# Tuning a nanobody against a replication protein A OB domain

The target is a Brassicaceae replication protein A OB domain-containing protein, possibly just one domain of it: MKTSEQIPNLSHFNLSHFPDILSQSNVDDVFIDILGEIVGMGEITERKYAGHSTKLLDIQLRDLSETIIECTLWENHAEDVQSYVKNNKTGPVILLGSLMRTKKFNGKISVQNSRFSTKLFLNEEDIDEISEFKKG

The starting binder is a 119-residue nanobody: QVKLEESGGGLVQAGRSLRLSCAASEHINGGAFIGWFRQAPGKERESVAVINDFYGITSYADSVKGRFTISRDNAKKTLYLQMNSLKPEDTAVYYCAAIGGMGGEFDSWGQGTQVTVSS

Here is the predicted structure of the unmutated complex.
């Protein structure tokens, strides 16, 4: 008697290793997923040109390989991350960012959120990748 | 390194038009402010027309609205400023700039091109 095999649900995160992100030579508006500990956070800055204003926050993320990347967060993502870090000062803050973008400017590679598609998860206990990161 | 080079400036009579070009050595999109700025003698540099690449929003200084149009051609890595109905008050050195999202630390500026509008 044959039993049917259960096909496991596929992960919807395709995480990029930070060393691989930093070694890329091109930036083609490709979306990536990232996972890291917030190890640095600046202040929200506001850039205003011709009557329009935009908020930005720079953070530093470290993955399990101990590689650090720069990450720029815009508007609501900047505010959400700053608020979370300020309100949660116990222990590490693990960030998973889905559908992030790479950017290269003046020879430096960094990541930022996408305009419409990024979701950020901060210490979200229901996400296995975050729970596993905290064990490592 | 990103290099920016402006061209198309010159001497022009009031009421006429000029088109400025800014050639970039590499792509300058990806969440930066990209635009045209100007500085008249004895004045501070001011923004003229700016694309916020992250939002896809274009903004103009009040003094140029309806007369100037910013555009770009990503395939040619070139930024343009179409300047119509020029006034003597538009006389300035015009700069293109790509301003990163990190408080100006990664800013890149061109050398500038002179625009002189005579009556």

The site spans target strands and loops, with aromatic Y49, W74 and F105 among charged residues such as R47, D58, E75 and R115. The nanobody meets it with its binding loops, CDR1 to CDR3, and part of its framework. Numbering is sequential along each chain and follows no antibody scheme.

Every structure and every effect on binding here is a computer prediction, and none is measured. Each design is built on and compared with the reference, meaning the best design so far.

## 1. M102I

With M102I, would the binder hold the target more firmly? Yes, the prediction is a firmer hold.

In CDR3, methionine lies against target D58 and E70, while isoleucine keeps only D58. The shorter, branched side chain may be easier to hold in place, but the contacts alone do not explain the gain. This design becomes the reference.

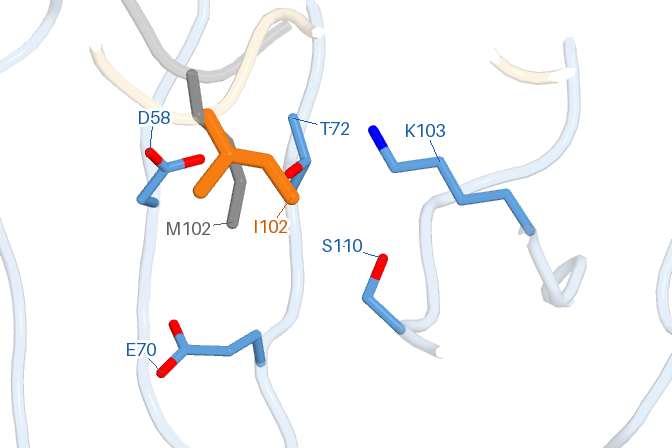
M102I near target D58, E70 and T72, with the old side chain gray, the new one orange and target residues blue. The close-ups each come from a single predicted structure, whose polar contacts are dashed; only those that persist from model to model count as bonds in the text.

## 2. G30S

After G30S, does the binder attach better? No, it is expected to attach about as before.

This CDR1 glycine grazes target K103, K104 and F105, and serine grazes only F105. Elsewhere, binder Q1 meets target N106 and binder F33 leaves target L56. A small polar group seems tolerable at this lightly engaged position. The reference stays.

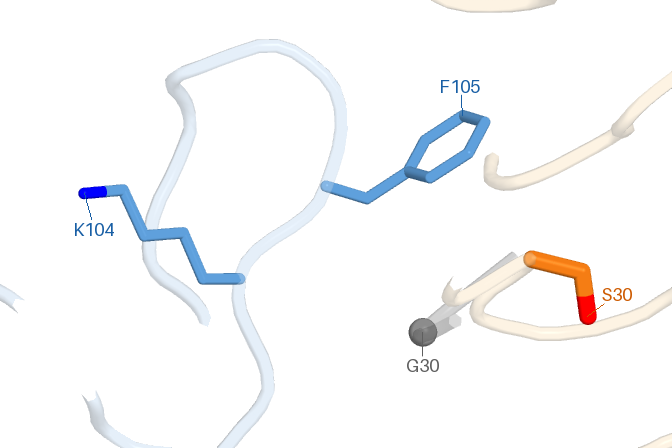
G30S beside target K104 and F105.

## 3. N52K and Y55I

Does the variant with N52K and Y55I hold on more tightly? Seemingly not; its predicted grip loosens greatly.

In CDR2, binder N52 skims target H52, T54 and W74, while binder Y55 rests against target W74, E75 and R115. The variant cannot be placed reliably on the target. A long, charged lysine may fit poorly, or the tyrosine may be missed; the effects cannot be separated.

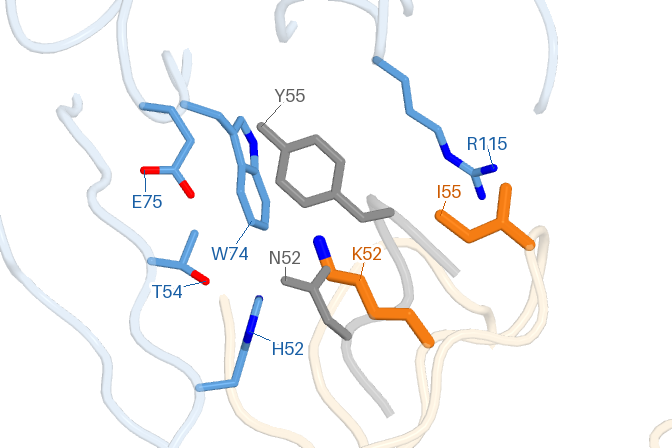
N52K and Y55I laid onto the reference pose, near target H52, T54, W74, E75 and R115.

## 4. G56T and G100S

Is pairing G56T with G100S harmful or helpful? Very harmful, by the prediction.

Binder G56 in CDR2 brushes target R115, and binder G100 in CDR3 brushes target K103 and F105. With both replaced, no convincing complex emerges. Glycine allows tight turns and close approaches, which either loop might need.

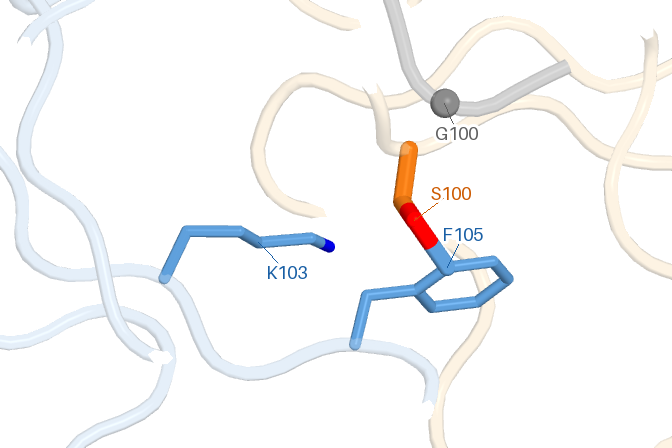
G100S beside target K103 and F105.

## 5. A32V and I57L

Would A32V with I57L give a firmer hold? No, the computed hold is less firm.

In CDR1, alanine sits against target W74, which valine hardly reaches. In CDR2, isoleucine leans on target H52, while leucine finds no lasting partner. Binder F33 also loses target L56. Both mutations remain hydrophobic, so shape is the likelier problem, at either position or both.

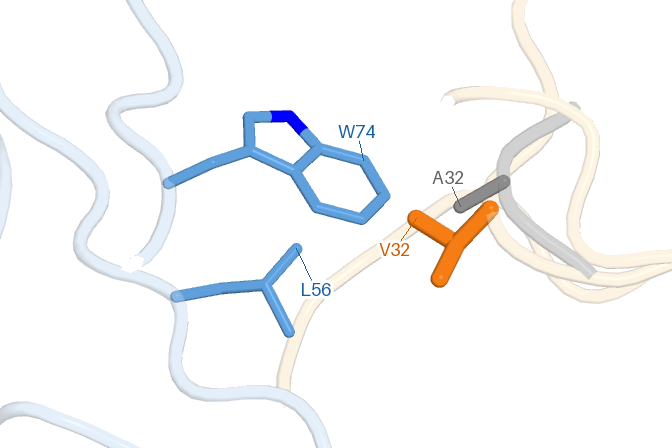
A32V near target L56 and W74.

## 6. G31L

Does the binder attach better after G31L? No, it is predicted to attach far less well.

Leucine in CDR1 presses on target F105, which glycine only grazes. Binder V2 also reaches that ring, binder S59 meets target H52, and binder E105 forms a salt bridge with target R47. However, binder F33 loses target L56, binder I102 loses target D58, and binder F106 loses its backbone hydrogen bond to target N106. The added bulk may shift the interface at a cost the new contacts cannot repay.

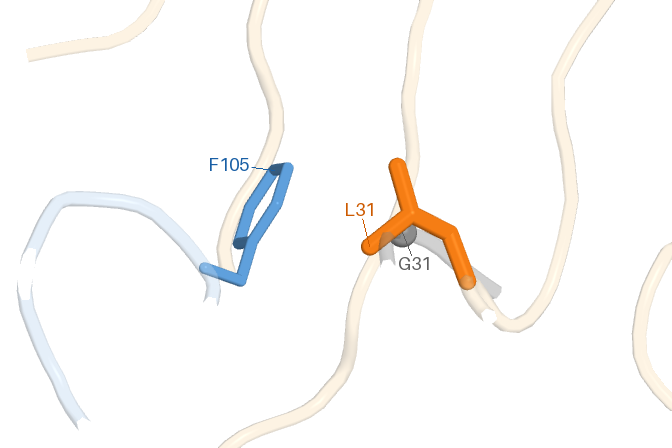
G31L beside target F105.

## 7. F33M and F54R

Does the variant carrying F33M and F54R grip more tightly? Seemingly not; its modelled grip is much looser.

Binder F33 in CDR1 touches target R47, Y49, L56 and W74. Binder F54 in CDR2 covers target W74 and Q112 through R115, with a backbone hydrogen bond to R115. The variant has no dependable placement. Losing either ring could matter, as could bringing a positive charge near target R115.

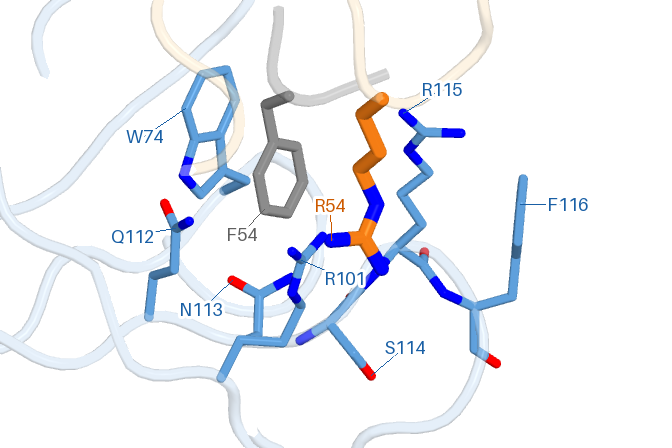
F54R laid onto the reference pose, near target W74 and Q112 through F116.

## 8. F33A

Is F33A harmful or helpful? Strongly harmful to predicted binding.

Alanine removes the CDR1 ring that spans target R47, Y49, L56 and W74, and the binder's position becomes uncertain. A methyl group probably cannot fill the space among these side chains. Here the loss traces to binder position 33 alone.

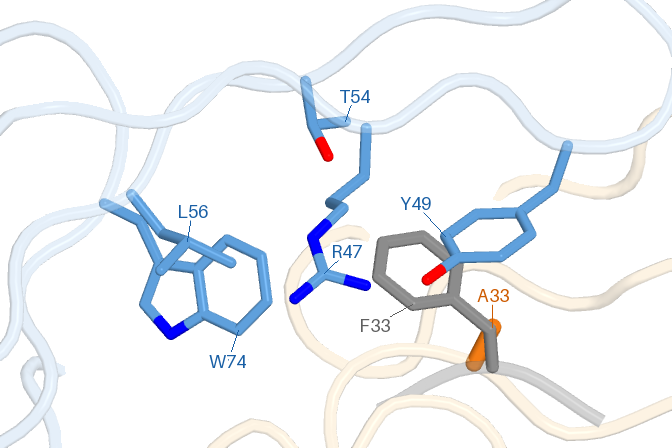
F33A among target R47, Y49, L56 and W74.

## 9. V50N and G100S

With V50N and G100S, would the hold be firmer? No, it is expected to be far weaker.

Binder V50 in CDR2 rests on target Y49, and binder G100 in CDR3 skims target K103 and F105. The variant yields no trustworthy arrangement. Polar asparagine may suit the tyrosine ring poorly, but G100S, also present in design 4, could be responsible too.

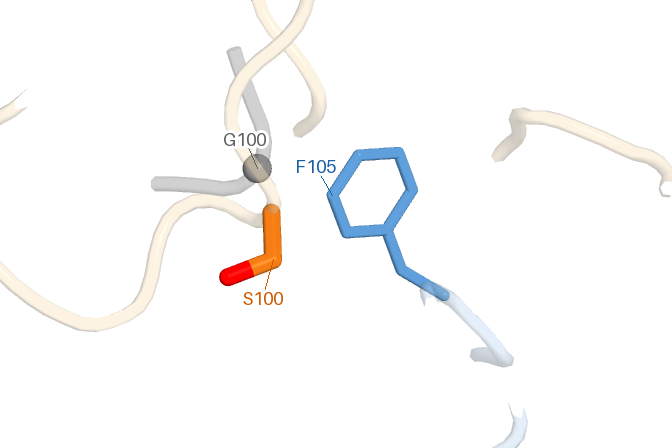
G100S near target F105.

## 10. I28Y

After I28Y, does the binder attach better? No, it attaches less well in the prediction.

Tyrosine turns a glancing CDR1 contact with target F105 into a full one. Meanwhile, binder F33, S47 and Y55 lose their packing against target L56, Y49 and W74, respectively. As with G31L, extra bulk toward target F105 appears to disturb the fit elsewhere.

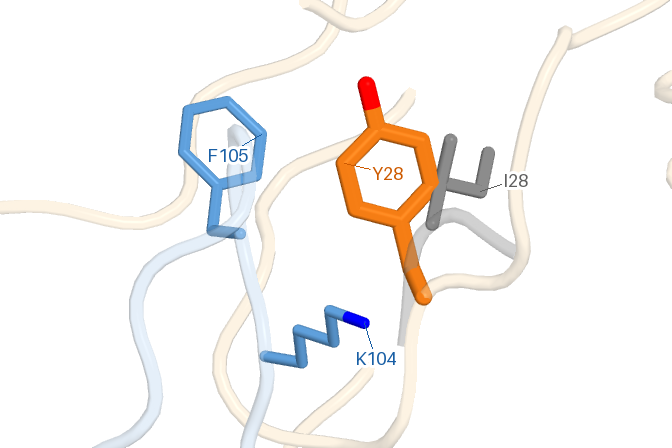
I28Y near target K104 and F105, with the old binder laid onto the new pose.

## 11. F33L

Does the F33L variant hold on more tightly? Seemingly not; its computed grip loosens.

Of target R47, Y49, L56 and W74, leucine retains only Y49. Binder I99 loses that same tyrosine, although binder D107 gains a salt bridge to target R47. The setback is smaller than with alanine, suggesting that hydrophobic bulk partly replaces this CDR1 ring.

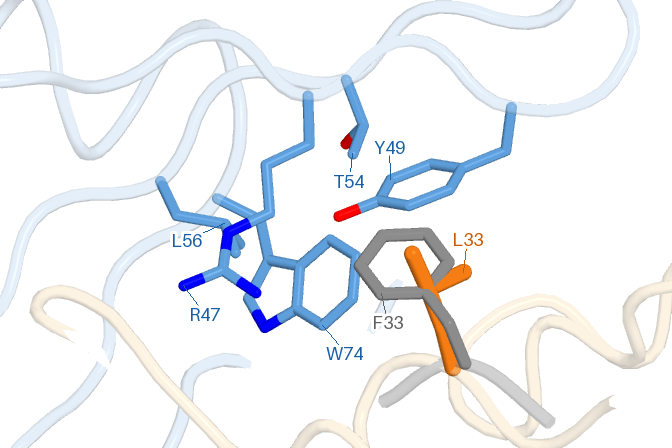
F33L among target R47, Y49, L56 and W74.

## 12. G30S and G103A

Is G30S with G103A harmful or helpful? Helpful, according to the prediction.

The light contacts of CDR1 position 30 move from target K103, K104 and F105 to target D29, K103 and Q112. In CDR3, glycine's backbone hydrogen bond to target D58 gives way to a faint touch from alanine. Binder A32 switches from target W74 to F105, and binder F33 gains target T54.

G30S alone changes little in design 2, so the gain points to G103A or the combination, perhaps through reduced loop flexibility. Both mutations join M102I in the reference.

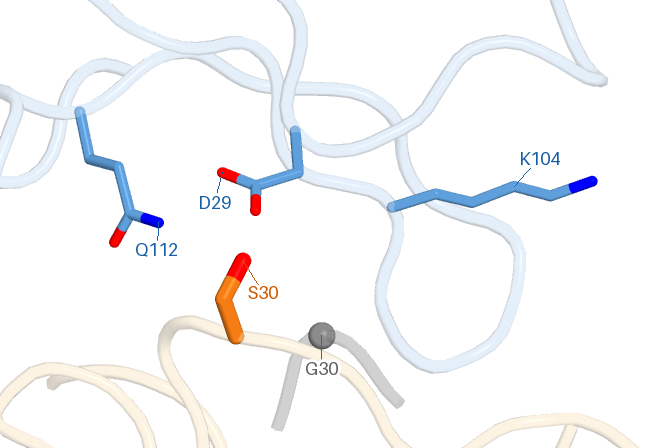
G30S near target D29, K104 and Q112.

## 13. A98E

Would A98E make the binder hold more firmly? No, far less firmly, as modelled.

Alanine at the base of CDR3 sits against target F105. With glutamate, no reliable binding position is found. A larger, charged group is probably hard to accommodate against this nonpolar ring.

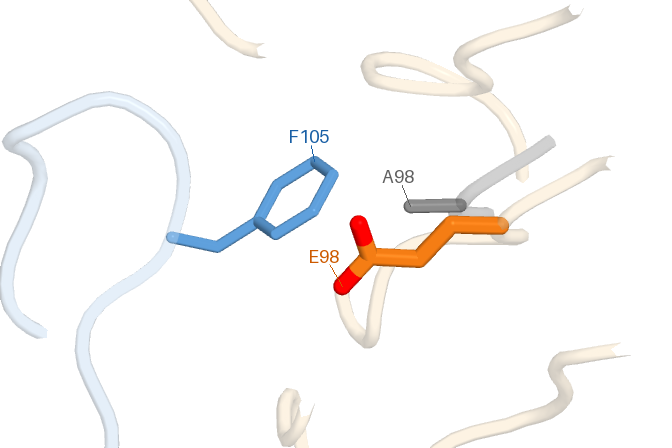
A98E beside target F105.

## 14. F54K and S59G

Does the binder attach better after F54K and S59G? No, its predicted attachment is much poorer.

In CDR2, binder F54 lies across target W74 and Q112 through R115, and binder S59 touches target A50. The variant's placement is too uncertain to read contacts from. As in design 7, a positive charge replaces the ring near target R115, but a second mutation again prevents assigning blame.

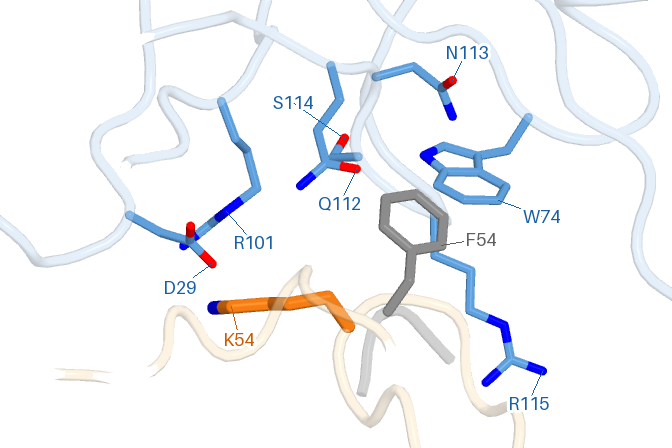
F54K near target W74 and Q112 through R115.

## 15. V50P

Does the V50P variant grip more tightly? Seemingly not; its expected grip loosens sharply.

Valine at the start of CDR2 supports target Y49, whereas the proline variant settles into no credible complex. Proline restricts the backbone and lacks an amide hydrogen, so it may distort the binder as well as this contact.

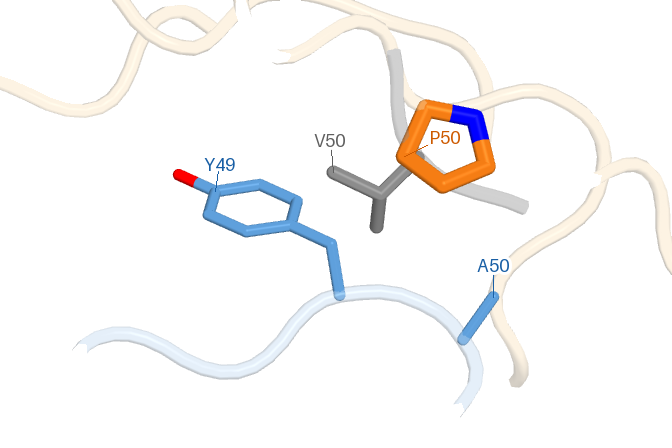
V50P beside target Y49 and A50.

## 16. S59E

Is S59E harmful or helpful? Very harmful to computed binding.

This CDR2 position trades target A50 for H52. Binder D107 gains a salt bridge to target R47, but binder A32 leaves target F105, binder S47 leaves target Y49, and binder N52 loses its hydrogen bond to target T54. The longer, charged side chain may push the surfaces out of register.

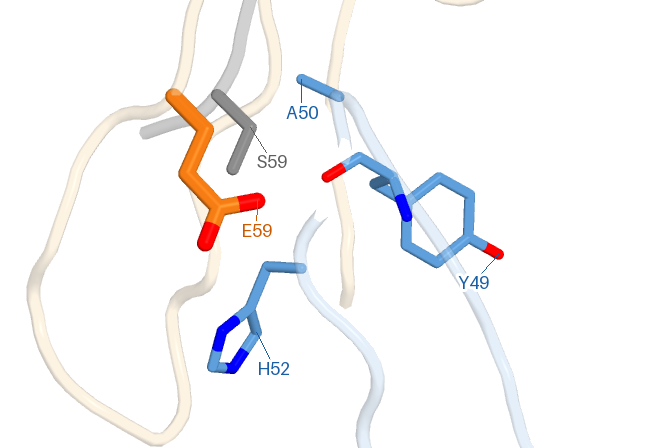
S59E near target Y49, A50 and H52.

## 17. G101P

With G101P, would the binder hold more firmly? Yes, it is predicted to.

Proline keeps this CDR3 position's backbone hydrogen bond to target R47 and adds contact with target T72. Binder I102 gains target E70, binder A32 returns from target F105 to W74, and binder F33 leaves target T54. The ring may steady a useful loop shape while supplying nonpolar surface. G101P enters the reference.

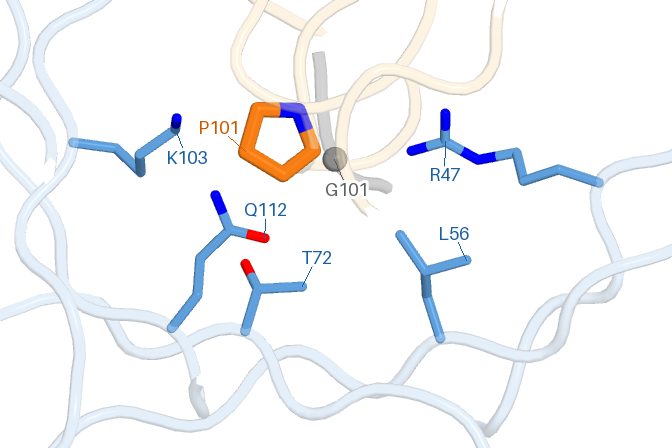
G101P near target R47, L56 and T72.

## 18. Y55F

After Y55F, does the binder attach better? No, it is expected to attach far less well.

This CDR2 tyrosine lies against target W74, E75 and R115, with a backbone hydrogen bond to R115. Removing just its hydroxyl leaves the binder without a reliable placement. The hydroxyl may suit these charged neighbours: the tyrosine hydrogen-bonds to target E75 in the starting design. That bond is not evident in the reference, so the explanation is tentative.

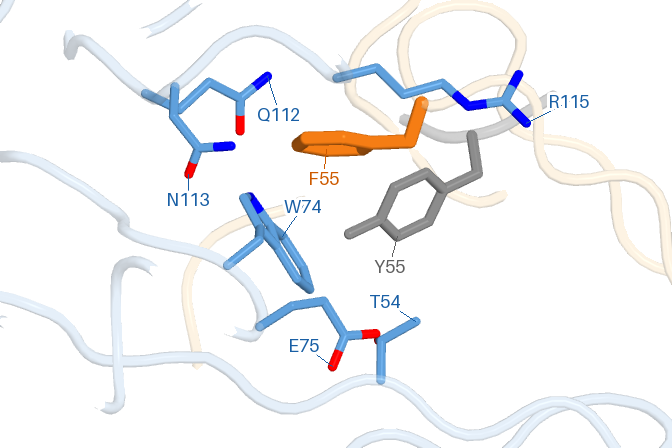
Y55F near target W74, E75 and R115.

## The resulting design and its lessons

The best design overall is design 17, which carries G30S, G101P, I102 in place of methionine, and G103A: QVKLEESGGGLVQAGRSLRLSCAASEHINSGAFIGWFRQAPGKERESVAVINDFYGITSYADSVKGRFTISRDNAKKTLYLQMNSLKPEDTAVYYCAAIGPIAGEFDSWGQGTQVTVSS

It is predicted to bind far better than the start, with moderate confidence in its modelled interface.

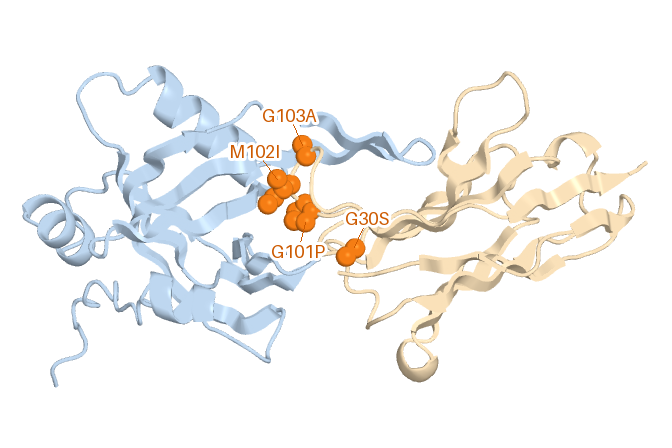
The final complex, with the target pale blue, the binder pale orange and the side chains changed by G30S, G101P, M102I and G103A as orange spheres.

The predictions favor an aromatic core on the binder: phenylalanine at 33 against target R47, Y49 and W74, and tyrosine at 55 against target W74, E75 and R115. Binder F54 probably belongs to this core, though it is never changed alone. Around it, they favor compact side chains, with binder V50 on target Y49, binder S59 on target A50 and binder A98 on target F105.

In CDR3, they favor proline, isoleucine and alanine at 101 to 103, facing target R47, T72, E70 and D58. In the final model, binder G100 and P101 make backbone hydrogen bonds to target R47, and binder A103 does so to target D58.

They disfavor bulk at binder 28 and 31, glutamate at 59 and 98, proline at 50, and loss of the ring at 33 or the hydroxyl at 55. A new contact, even a salt bridge, is no assurance of better predicted binding when the existing fit suffers.